User: My target is a fimbrial protein from an unclassified Bdellovibrio, possibly just one domain of it, and my binder is a nanobody.

Target: MKSIKIAAALFSTLAVGTSAFAAYGPTGTLTISGVVAVVNELEVTATANATALNITGGETDKLVATVSEHSNNLNGYKIKMKSANGGQLVNTANSSVKTAYKLGYNGATKVTLSTGDTDMKTVNALTGLTTVSSNVNVDVTALATAAAGTYSDTITVSIVAN

Starting nanobody: QVQLQESGGGLVQPGGSLRLSCAASGLTFTRASMSWYRQAPGKERELVATTTGRGGIAQYADSVKGRFTISRDNAKNTVSLQMNSLKPEDTAVYYCNLFLQTIGRIYDYWGQGTQVTVSS

Co-folded model of the target and the binder:
Amino acid sequence: MKSIKIAAALFSTLAVGTSAFAAYGPTGTLTISGVVAVVNELEVTATANATALNITGGETDKLVATVSEHSNNLNGYKIKMKSANGGQLVNTANSSVKTAYKLGYNGATKVTLSTGDTDMKTVNALTGLTTVSSNVNVDVTALATAAAGTYSDTITVSIVAN
Amino acid sequence: QVQLQESGGGLVQPGGSLRLSCAASGLTFTRASMSWYRQAPGKERELVATTTGRGGIAQYADSVKGRFTISRDNAKNTVSLQMNSLKPEDTAVYYCNLFLQTIGRIYDYWGQGTQVTVSS
């Protein structure tokens, strides 16, 4: 019998071929998609305290800025900070005249910044676009005999995807 | 030129409420902080409440959390402070501040202040 067994093999082949050939069939698929761009950004908003720190008397827990953290990274992010003067408010006329400060981010224990990055906050995961605000507070070491002039530092704040 | 004008101060009994308002004229700085400070006699001026420059997220001094609410209307260039459950310790001159620090420039504007007195 020459054609019946061939017809049975052809039916097995036709069944596979029908599913694999993307030909006419009882079902079809449509894939639809869209893209949400990555957002991983911050904005630093200083308060008037930032330029009015008491050098001679010192400061305790003075709010100098808020940082708005804005991200949709599913793996979260870190906030990093570094200081141009290594945690020192330096007299702009004489770099040997200075006083130390410590900085706290989002209510964490205050630290002395260095010229390299320090991790200030870690967010481990997000489920969508999130905006939160974090406080920047400082303690300034009193320098009762401070020379006249402006004492300053520049702090760089970064948001880094995990 | 930016001018800030406070209103809404006055005398109130302990447990009472007041609403302060501050209107800014001249420029709109949506990225600036708008803040309320206060100064009691013989004390340093202290930050009471601040808005962020973007998003309107508020931060408060611990002594006023849960009792005071700051709000900001960028379209009207105003900031308000709703003060509830007032205590004698809240007695001070309240100042509105608008502050923006950019690369190479500081914009720092203060109102004249409005007196708040909380006494029985």
């Amino acid at each position: 019998m020459k054609s019946i067994k061939i017809a049975a093999a052809l039916f097995s082949t036709l069944a596979v071929g029908t599913s694999a050939f993307a030909a006419y069939g009882p079902t079809g698929t449509l894939t639809i998609s869209g893209v949400v761009a990555v957002v991983n950004e911050l904005e630093v908003t200083a308060t008037a305290n930032a330029t009015a720190l008491n050098i001679t008397g010192g400061e305790t827990d003075k709010l100098v800025a808020t940082v708005s953290e804005h991200s949709n990274n599913l793996n979260g992010y870190k906030i990093k900070m570094k200081s141009a003067n290594g945690g020192q408010l330096v007299n702009t006329a004489n770099s040997s005249v200075k006083t130390a400060y410590k900085l706290g981010y989002n209510g964490a224990t205050k630290v002395t910044l260095s010229t390299g990055d320090t991790d200030m906050k870690t967010v481990n995961a997000l489920t969508g676009l999130t905006t939160v605000s974090s406080n920047v507070n400082v303690d300034v070491t009193a320098l009762a005999t401070a020379a006249a002039g402006t004492y300053s530092d520049t702090i760089t704040v970064s948001i880094v995807a995990n | 030129q930016v001018q800030l004008q406070e209103s809404g101060g006055g005398l109130v009994q302990p447990g009472g409420s007041l609403r302060l308002s501050c209107a800014a004229s001249g420029l709109t700085f949506t990225r600036a902080s708008m803040s309320w400070y206060r100064q009691a006699p013989g004390k340093e001026r202290e930050l009471v409440a601040t808005t962020t420059g973007r998003g309107g997220i508020a931060q408060y001094a611990d002594s006023v959390k849960g009792r005071f609410t700051i709000s900001r209307d960028n379209a009207k260039n105003t900031v308000s402070l709703q003060m509830n459950s007032l205590k004698p310790e809240d007695t001070a001159v309240y100042y509105c501040n608008l502050f923006l620090q950019t690369i190479g420039r500081i914009y720092d504007y203060w109102g004249q202040g409005t007196q708040v007195t909380v006494s029985s």

Where do they meet?

Model: The site spans several target strands and a short helix from Ala48 to Thr51. Numbering is sequential along each chain, without an antibody scheme. The nanobody's CDR1 reaches the backbone of target Ala46, CDR2 lies over the strands, and CDR3 covers target Ala46 through to the helix. Framework residues join in, with Tyr37 hydrogen-bonding to target Asn49 and Leu47 resting on target Leu63. All structures and binding changes here are computed, with no confirmation by measurement.

User: Binder Ile106, in CDR3, rests against target Thr51. What verdict would you give Ile106Leu?

Model: Neutral; predicted binding is flat. Leucine touches the same threonine, so these similarly sized hydrophobic side chains seem interchangeable here. Ile106 stays.

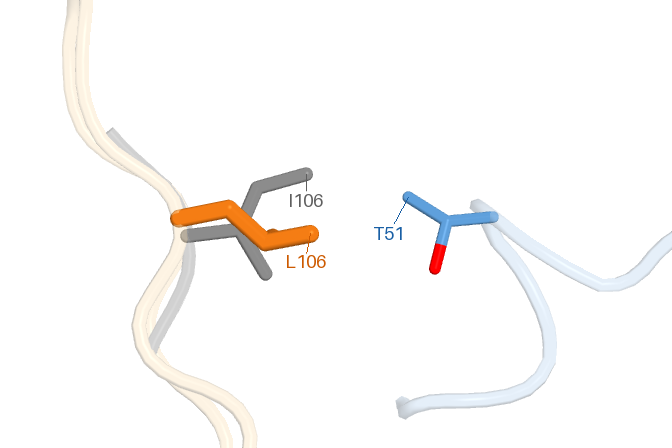
Ile106Leu beside target Thr51, with the old side chain gray, the new one orange and target residues blue. In every panel, a dashed line is a polar contact in that particular model; the text goes by what most predictions agree on, which may be fewer bonds.

User: In CDR2, Ile57 lies against target Ser133. Does Ile57Phe leave binding intact?

Model: Yes, and it is predicted to improve it. The ring spreads across target Thr131, Val132 and Ser133, while binder Thr52 gains contact with target Thr45. Broader coverage of the strand probably helps. This mutant becomes the best design so far.

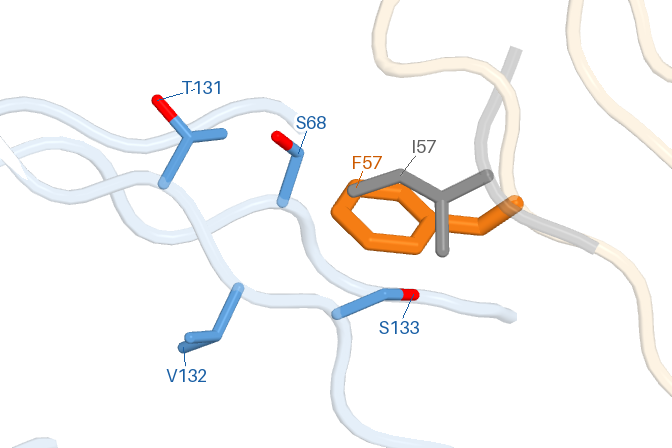
Ile57Phe with target Ser68, Thr131, Val132 and Ser133.

User: If that design trades its ring on target Thr131 to Ser133 for lysine, Phe57Lys, which way would binding move?

Model: Sharply downward, the predictions say. No reliable bound arrangement emerges. A flexible, charged chain may be costly to pull out of water against this uncharged patch. Phe57 stays.

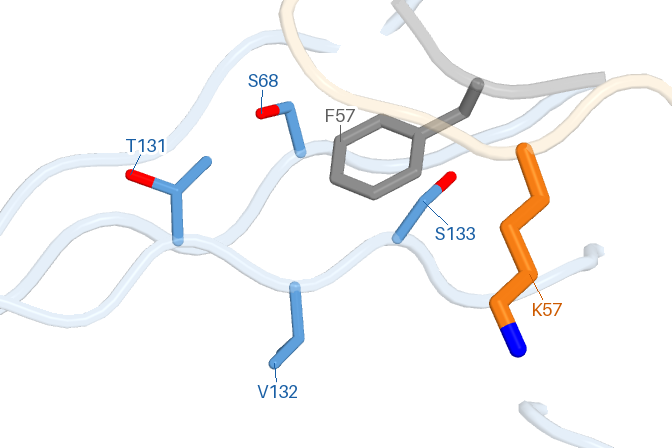
Phe57Lys with target Ser68, Thr131, Val132 and Ser133.

User: Asp108 in CDR3 only grazes target Ala48. Does Asp108Tyr improve recognition?

Model: No, predicted recognition worsens greatly, and the nanobody's placement becomes uncertain. Tyrosine may be too bulky beside the helix, or aspartate may support the loop's shape; the faint original contact doesn't explain it. Asp108 is kept.

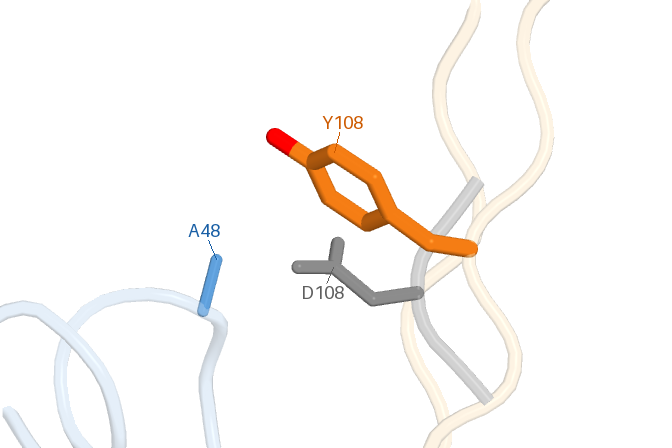
Asp108Tyr beside target Ala48.

User: Asn97, at the base of CDR3, also just brushes target Ala48. How does Asn97Trp alter recognition?

Model: Recognition is predicted to be much worse. There is no trustworthy complex to inspect, but tryptophan's double ring plausibly needs more room than this spot offers. Asn97 remains.

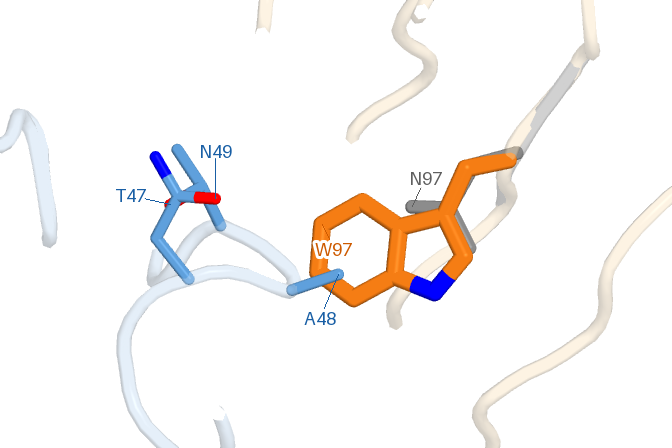
Asn97Trp laid onto the earlier design's pose, with target Thr47, Ala48 and Asn49.

User: Phe99 in CDR3 covers target Ala46, Thr47, Ala48 and Thr51. Can you help me understand the effect of Phe99Asp?

Model: Computed recognition suffers badly, with no convincing docking. Aspartate removes a broad nonpolar face and would put a charge against alanine and threonine methyl groups, probably a poor trade. The substitution is dropped.

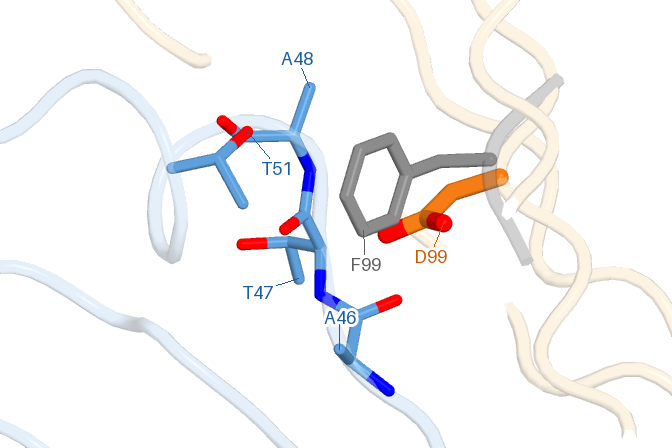
Phe99Asp laid onto the earlier design's pose, with target Ala46, Thr47, Ala48 and Thr51.

User: Nearby in CDR3, Gln101 leans on target Ala46. What is your verdict on Gln101Thr?

Model: Unfavourable; predicted binding falls steeply, and the complex is no longer well defined. Threonine is also polar, but it is shorter and branches near the backbone, so it may fail to reach the alanine or may reshape the loop. Gln101 stays.

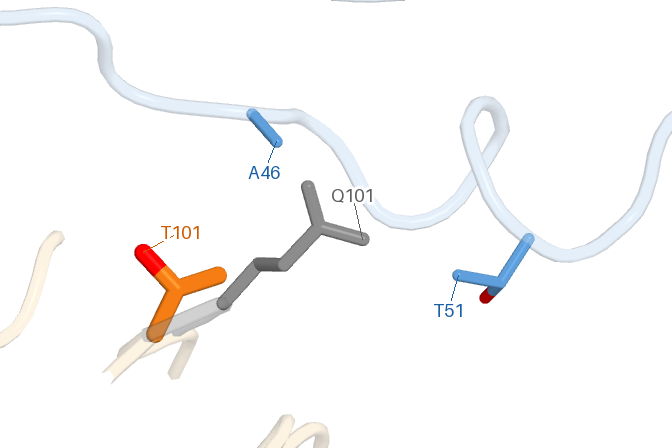
Gln101Thr with target Ala46 and Thr51.

User: Back to binder Phe57, on target Thr131, Val132 and Ser133. Does Phe57Ser leave binding intact?

Model: Yes, predicted binding is essentially untouched. Serine hydrogen-bonds to target Ser133, which may make up for the lost ring contacts. An aromatic residue thus seems optional here, but with no gain, Phe57 is retained.

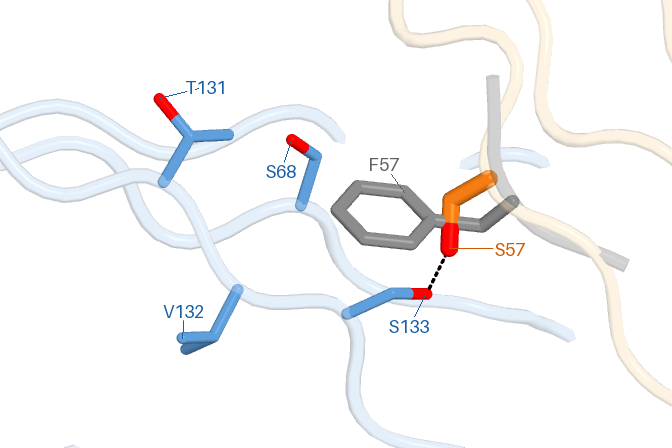
Phe57Ser with target Ser68, Thr131, Val132 and Ser133.

User: Suppose the best design so far acquires Phe99Tyr, where the ring meets target Ala46 to Ala48 and Thr51. Which way would binding move?

Model: Upward, by a large predicted margin. Tyrosine still lies over target Ala46, Thr47 and Ala48, and now hydrogen-bonds to target Thr51. The likely advantage is that its hydroxyl finds a polar partner while the ring keeps covering the surface. This mutant is now the best design so far.

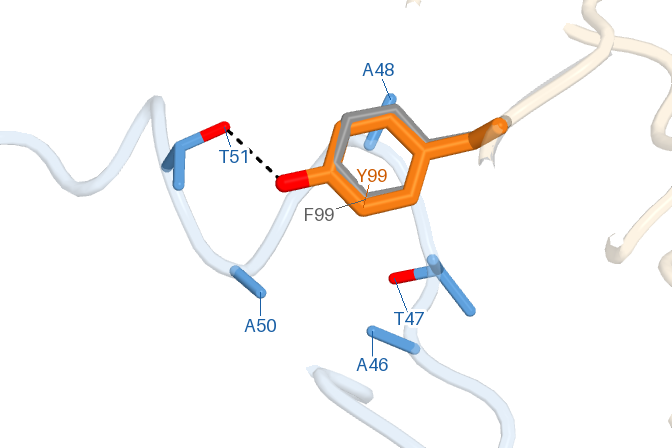
Phe99Tyr with target Ala46, Thr47, Ala48, Ala50 and Thr51.

User: Thr52 in CDR2 touches target Thr45. Does Thr52Asp confer better recognition?

Model: No; modelled recognition is about the same. Aspartate keeps that contact, and binder Tyr99 adds packing against target Thr51. The charge appears tolerated without bringing a clear benefit, so this mutant is not adopted.

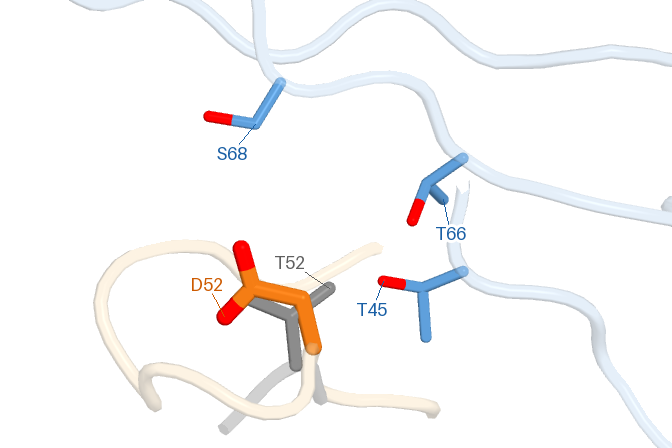
Thr52Asp with target Thr45, Thr66 and Ser68.

User: Ser33 in CDR1 hydrogen-bonds to the backbone of target Ala46. How does Ser33Val change recognition?

Model: Predicted recognition worsens drastically, leaving no dependable bound structure. Valine has no hydroxyl to make that bond, and its branched side chain may also crowd the target backbone. Ser33 stays.

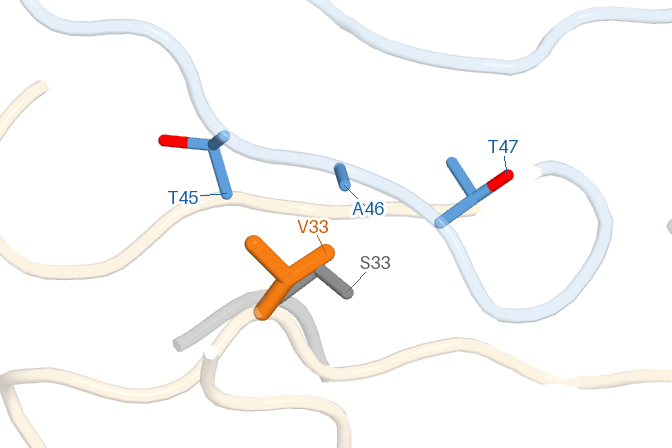
Ser33Val laid onto the earlier design's pose, with target Thr45, Ala46 and Thr47.

User: I wonder about Ser33Thr together with Tyr99Phe. The serine bonds to target Ala46, while the tyrosine covers target Ala46 to Ala48 and bonds to Thr51.

Model: Recognition is expected to suffer heavily. Threonine preserves the backbone bond, and phenylalanine touches the same target residues but cannot hydrogen-bond to Thr51. Undoing the earlier tyrosine gain could account for the drop, though threonine's own effect is not isolated. Neither substitution is kept.

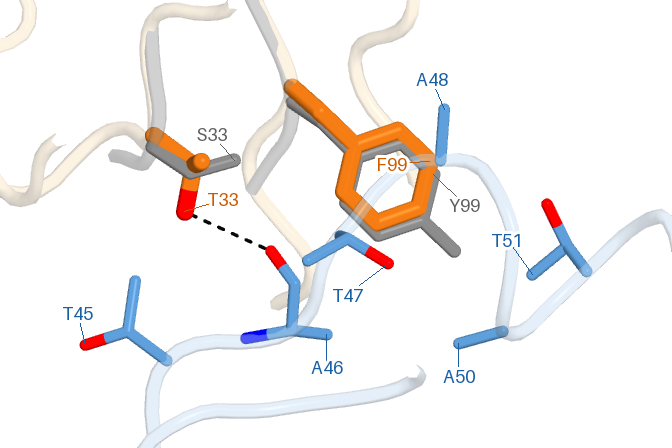
Ser33Thr and Tyr99Phe with target Thr45 to Ala48, Ala50 and Thr51.

User: With binder Phe57 still along target Thr131 to Ser133, how would you judge Phe57Tyr?

Model: Unfavourable; computed binding goes down. Tyrosine touches target Thr66 and Ser133 and hydrogen-bonds to target Asn135, but leaves Thr131 and Val132. Binder Trp110, in the framework, also loses contact with target Ala48. Accommodating the hydroxyl seems to cost more packing than the bond repays. Phe57 stays.

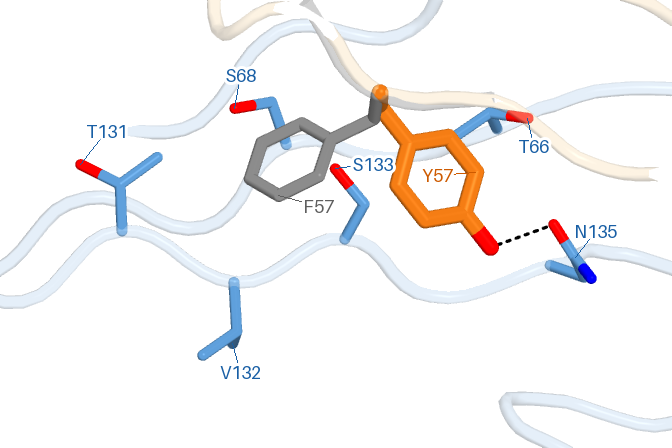
Phe57Tyr with target Thr66, Ser68, Thr131 to Ser133 and Asn135.

User: In CDR2, Thr52 meets target Thr45, while Gly55 has no consistent partner. Do Thr52Asp and Gly55His together leave binding intact?

Model: Yes, and predicted binding improves. Aspartate stays against target Thr45, and histidine reaches target Thr131. Since Thr52Asp alone is neutral in the same design, the new histidine contact is the likelier cause, although the two may cooperate. Both enter the best design so far.

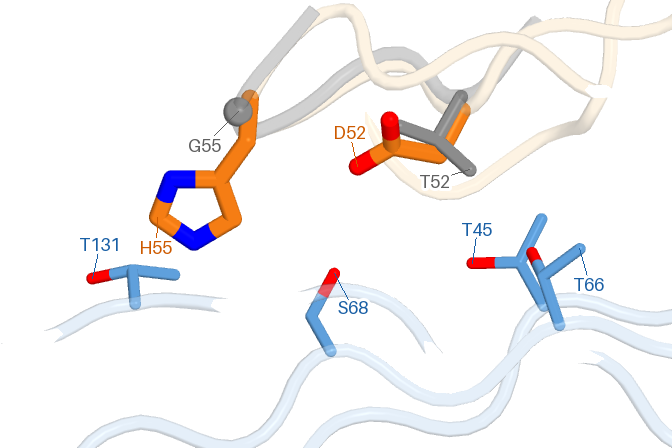
Thr52Asp and Gly55His with target Thr45, Thr66, Ser68 and Thr131.

User: Binder Ser33 bonds to the backbone of target Ala46, and binder Gln101 rests on that same alanine. Where would binding go with Ser33His plus Gln101Phe?

Model: Far downward, according to the prediction, with no credible placement on the target. Two rings may overcrowd the space around that alanine, but the blame cannot be assigned to either one. Both substitutions are discarded.

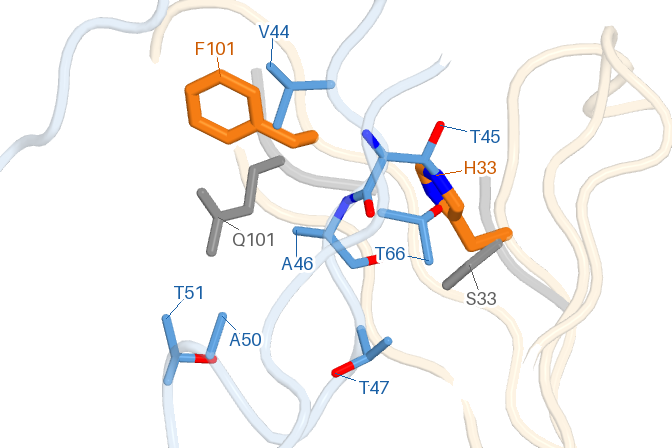
Ser33His and Gln101Phe laid onto the earlier design's pose, with target Val44 to Thr47, Ala50, Thr51 and Thr66.

User: Does Phe57His, changing the ring that covers target Thr131 to Ser133, improve recognition?

Model: No, predicted recognition worsens. Histidine keeps those contacts and both touches and hydrogen-bonds to target Ser68, which binder His55 now also meets. The contacts alone don't explain the loss; perhaps burying a more polar ring costs more than the bond returns. Phe57 remains.

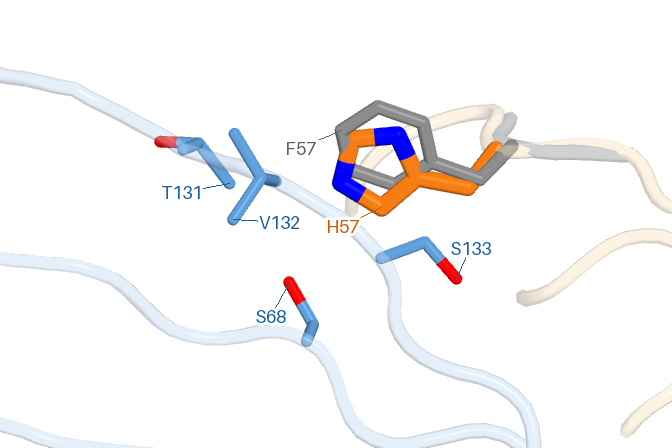
Phe57His with target Ser68, Thr131, Val132 and Ser133.

User: Binder Asn97 makes only glancing contact with target Ala48. What does Asn97His do to recognition?

Model: Modelled recognition deteriorates severely, and the bound arrangement is uncertain. As with tryptophan, a ring may not fit here, or asparagine may be needed to support CDR3. Asn97 is kept.

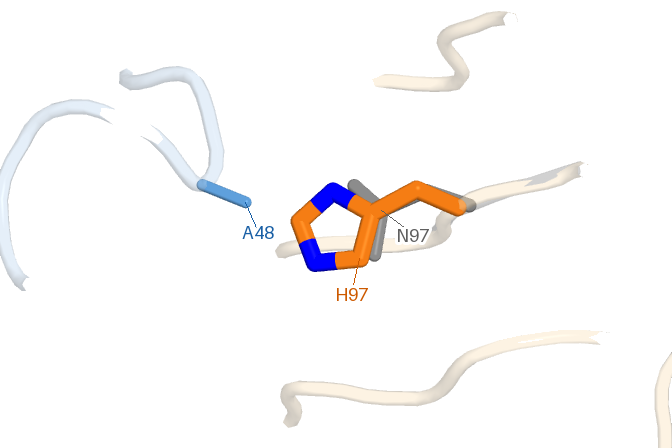
Asn97His laid onto the earlier design's pose, beside target Ala48.

User: Which design comes out best overall?

Model: The one carrying Thr52Asp, Gly55His, Ile57Phe and Phe99Tyr. It is predicted to bind far better than the starting nanobody, and its interface is modelled with confidence.

Final nanobody: QVQLQESGGGLVQPGGSLRLSCAASGLTFTRASMSWYRQAPGKERELVATTDGRHGFAQYADSVKGRFTISRDNAKNTVSLQMNSLKPEDTAVYYCNLYLQTIGRIYDYWGQGTQVTVSS

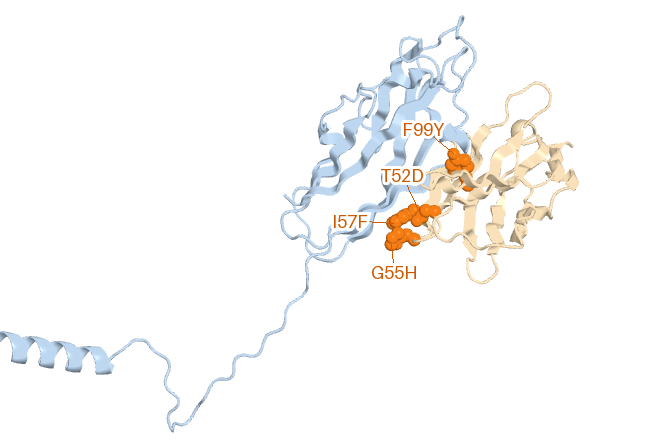
The whole final complex, with the target pale blue, the binder pale orange and side chains that differ from the start as orange spheres.

User: So what does this target want from a binder?

Model: The predictions favor a close fit around target Ala46 to Thr51. Binder position 99 does best with tyrosine, whose ring covers small side chains while its hydroxyl bonds to target Thr51. Around it, they favor small, hydrogen-bonding Ser33 and the longer Gln101 on the binder, both meeting target Ala46, with isoleucine or leucine at 106. Framework Tyr37, Leu47 and Trp110 contact target Asn49, Leu63 and Ala48 respectively, though their importance is untested.

In CDR2, the predictions favor Phe57 along target Thr131 to Ser133, with serine a comparable alternative where tried. Binder His55 extends the contact with target Thr131, in company with Asp52, which is neutral by itself.

They disfavor charge in the form of binder Lys57 or Asp99, valine at 33, threonine at 101, rings at 97, tyrosine at 108, and rings at 33 and 101 together. Tyrosine and histidine at 57 also fall short despite new hydrogen bonds, so an added bond appears worthwhile only when it outweighs the cost of lost packing or a buried polar group.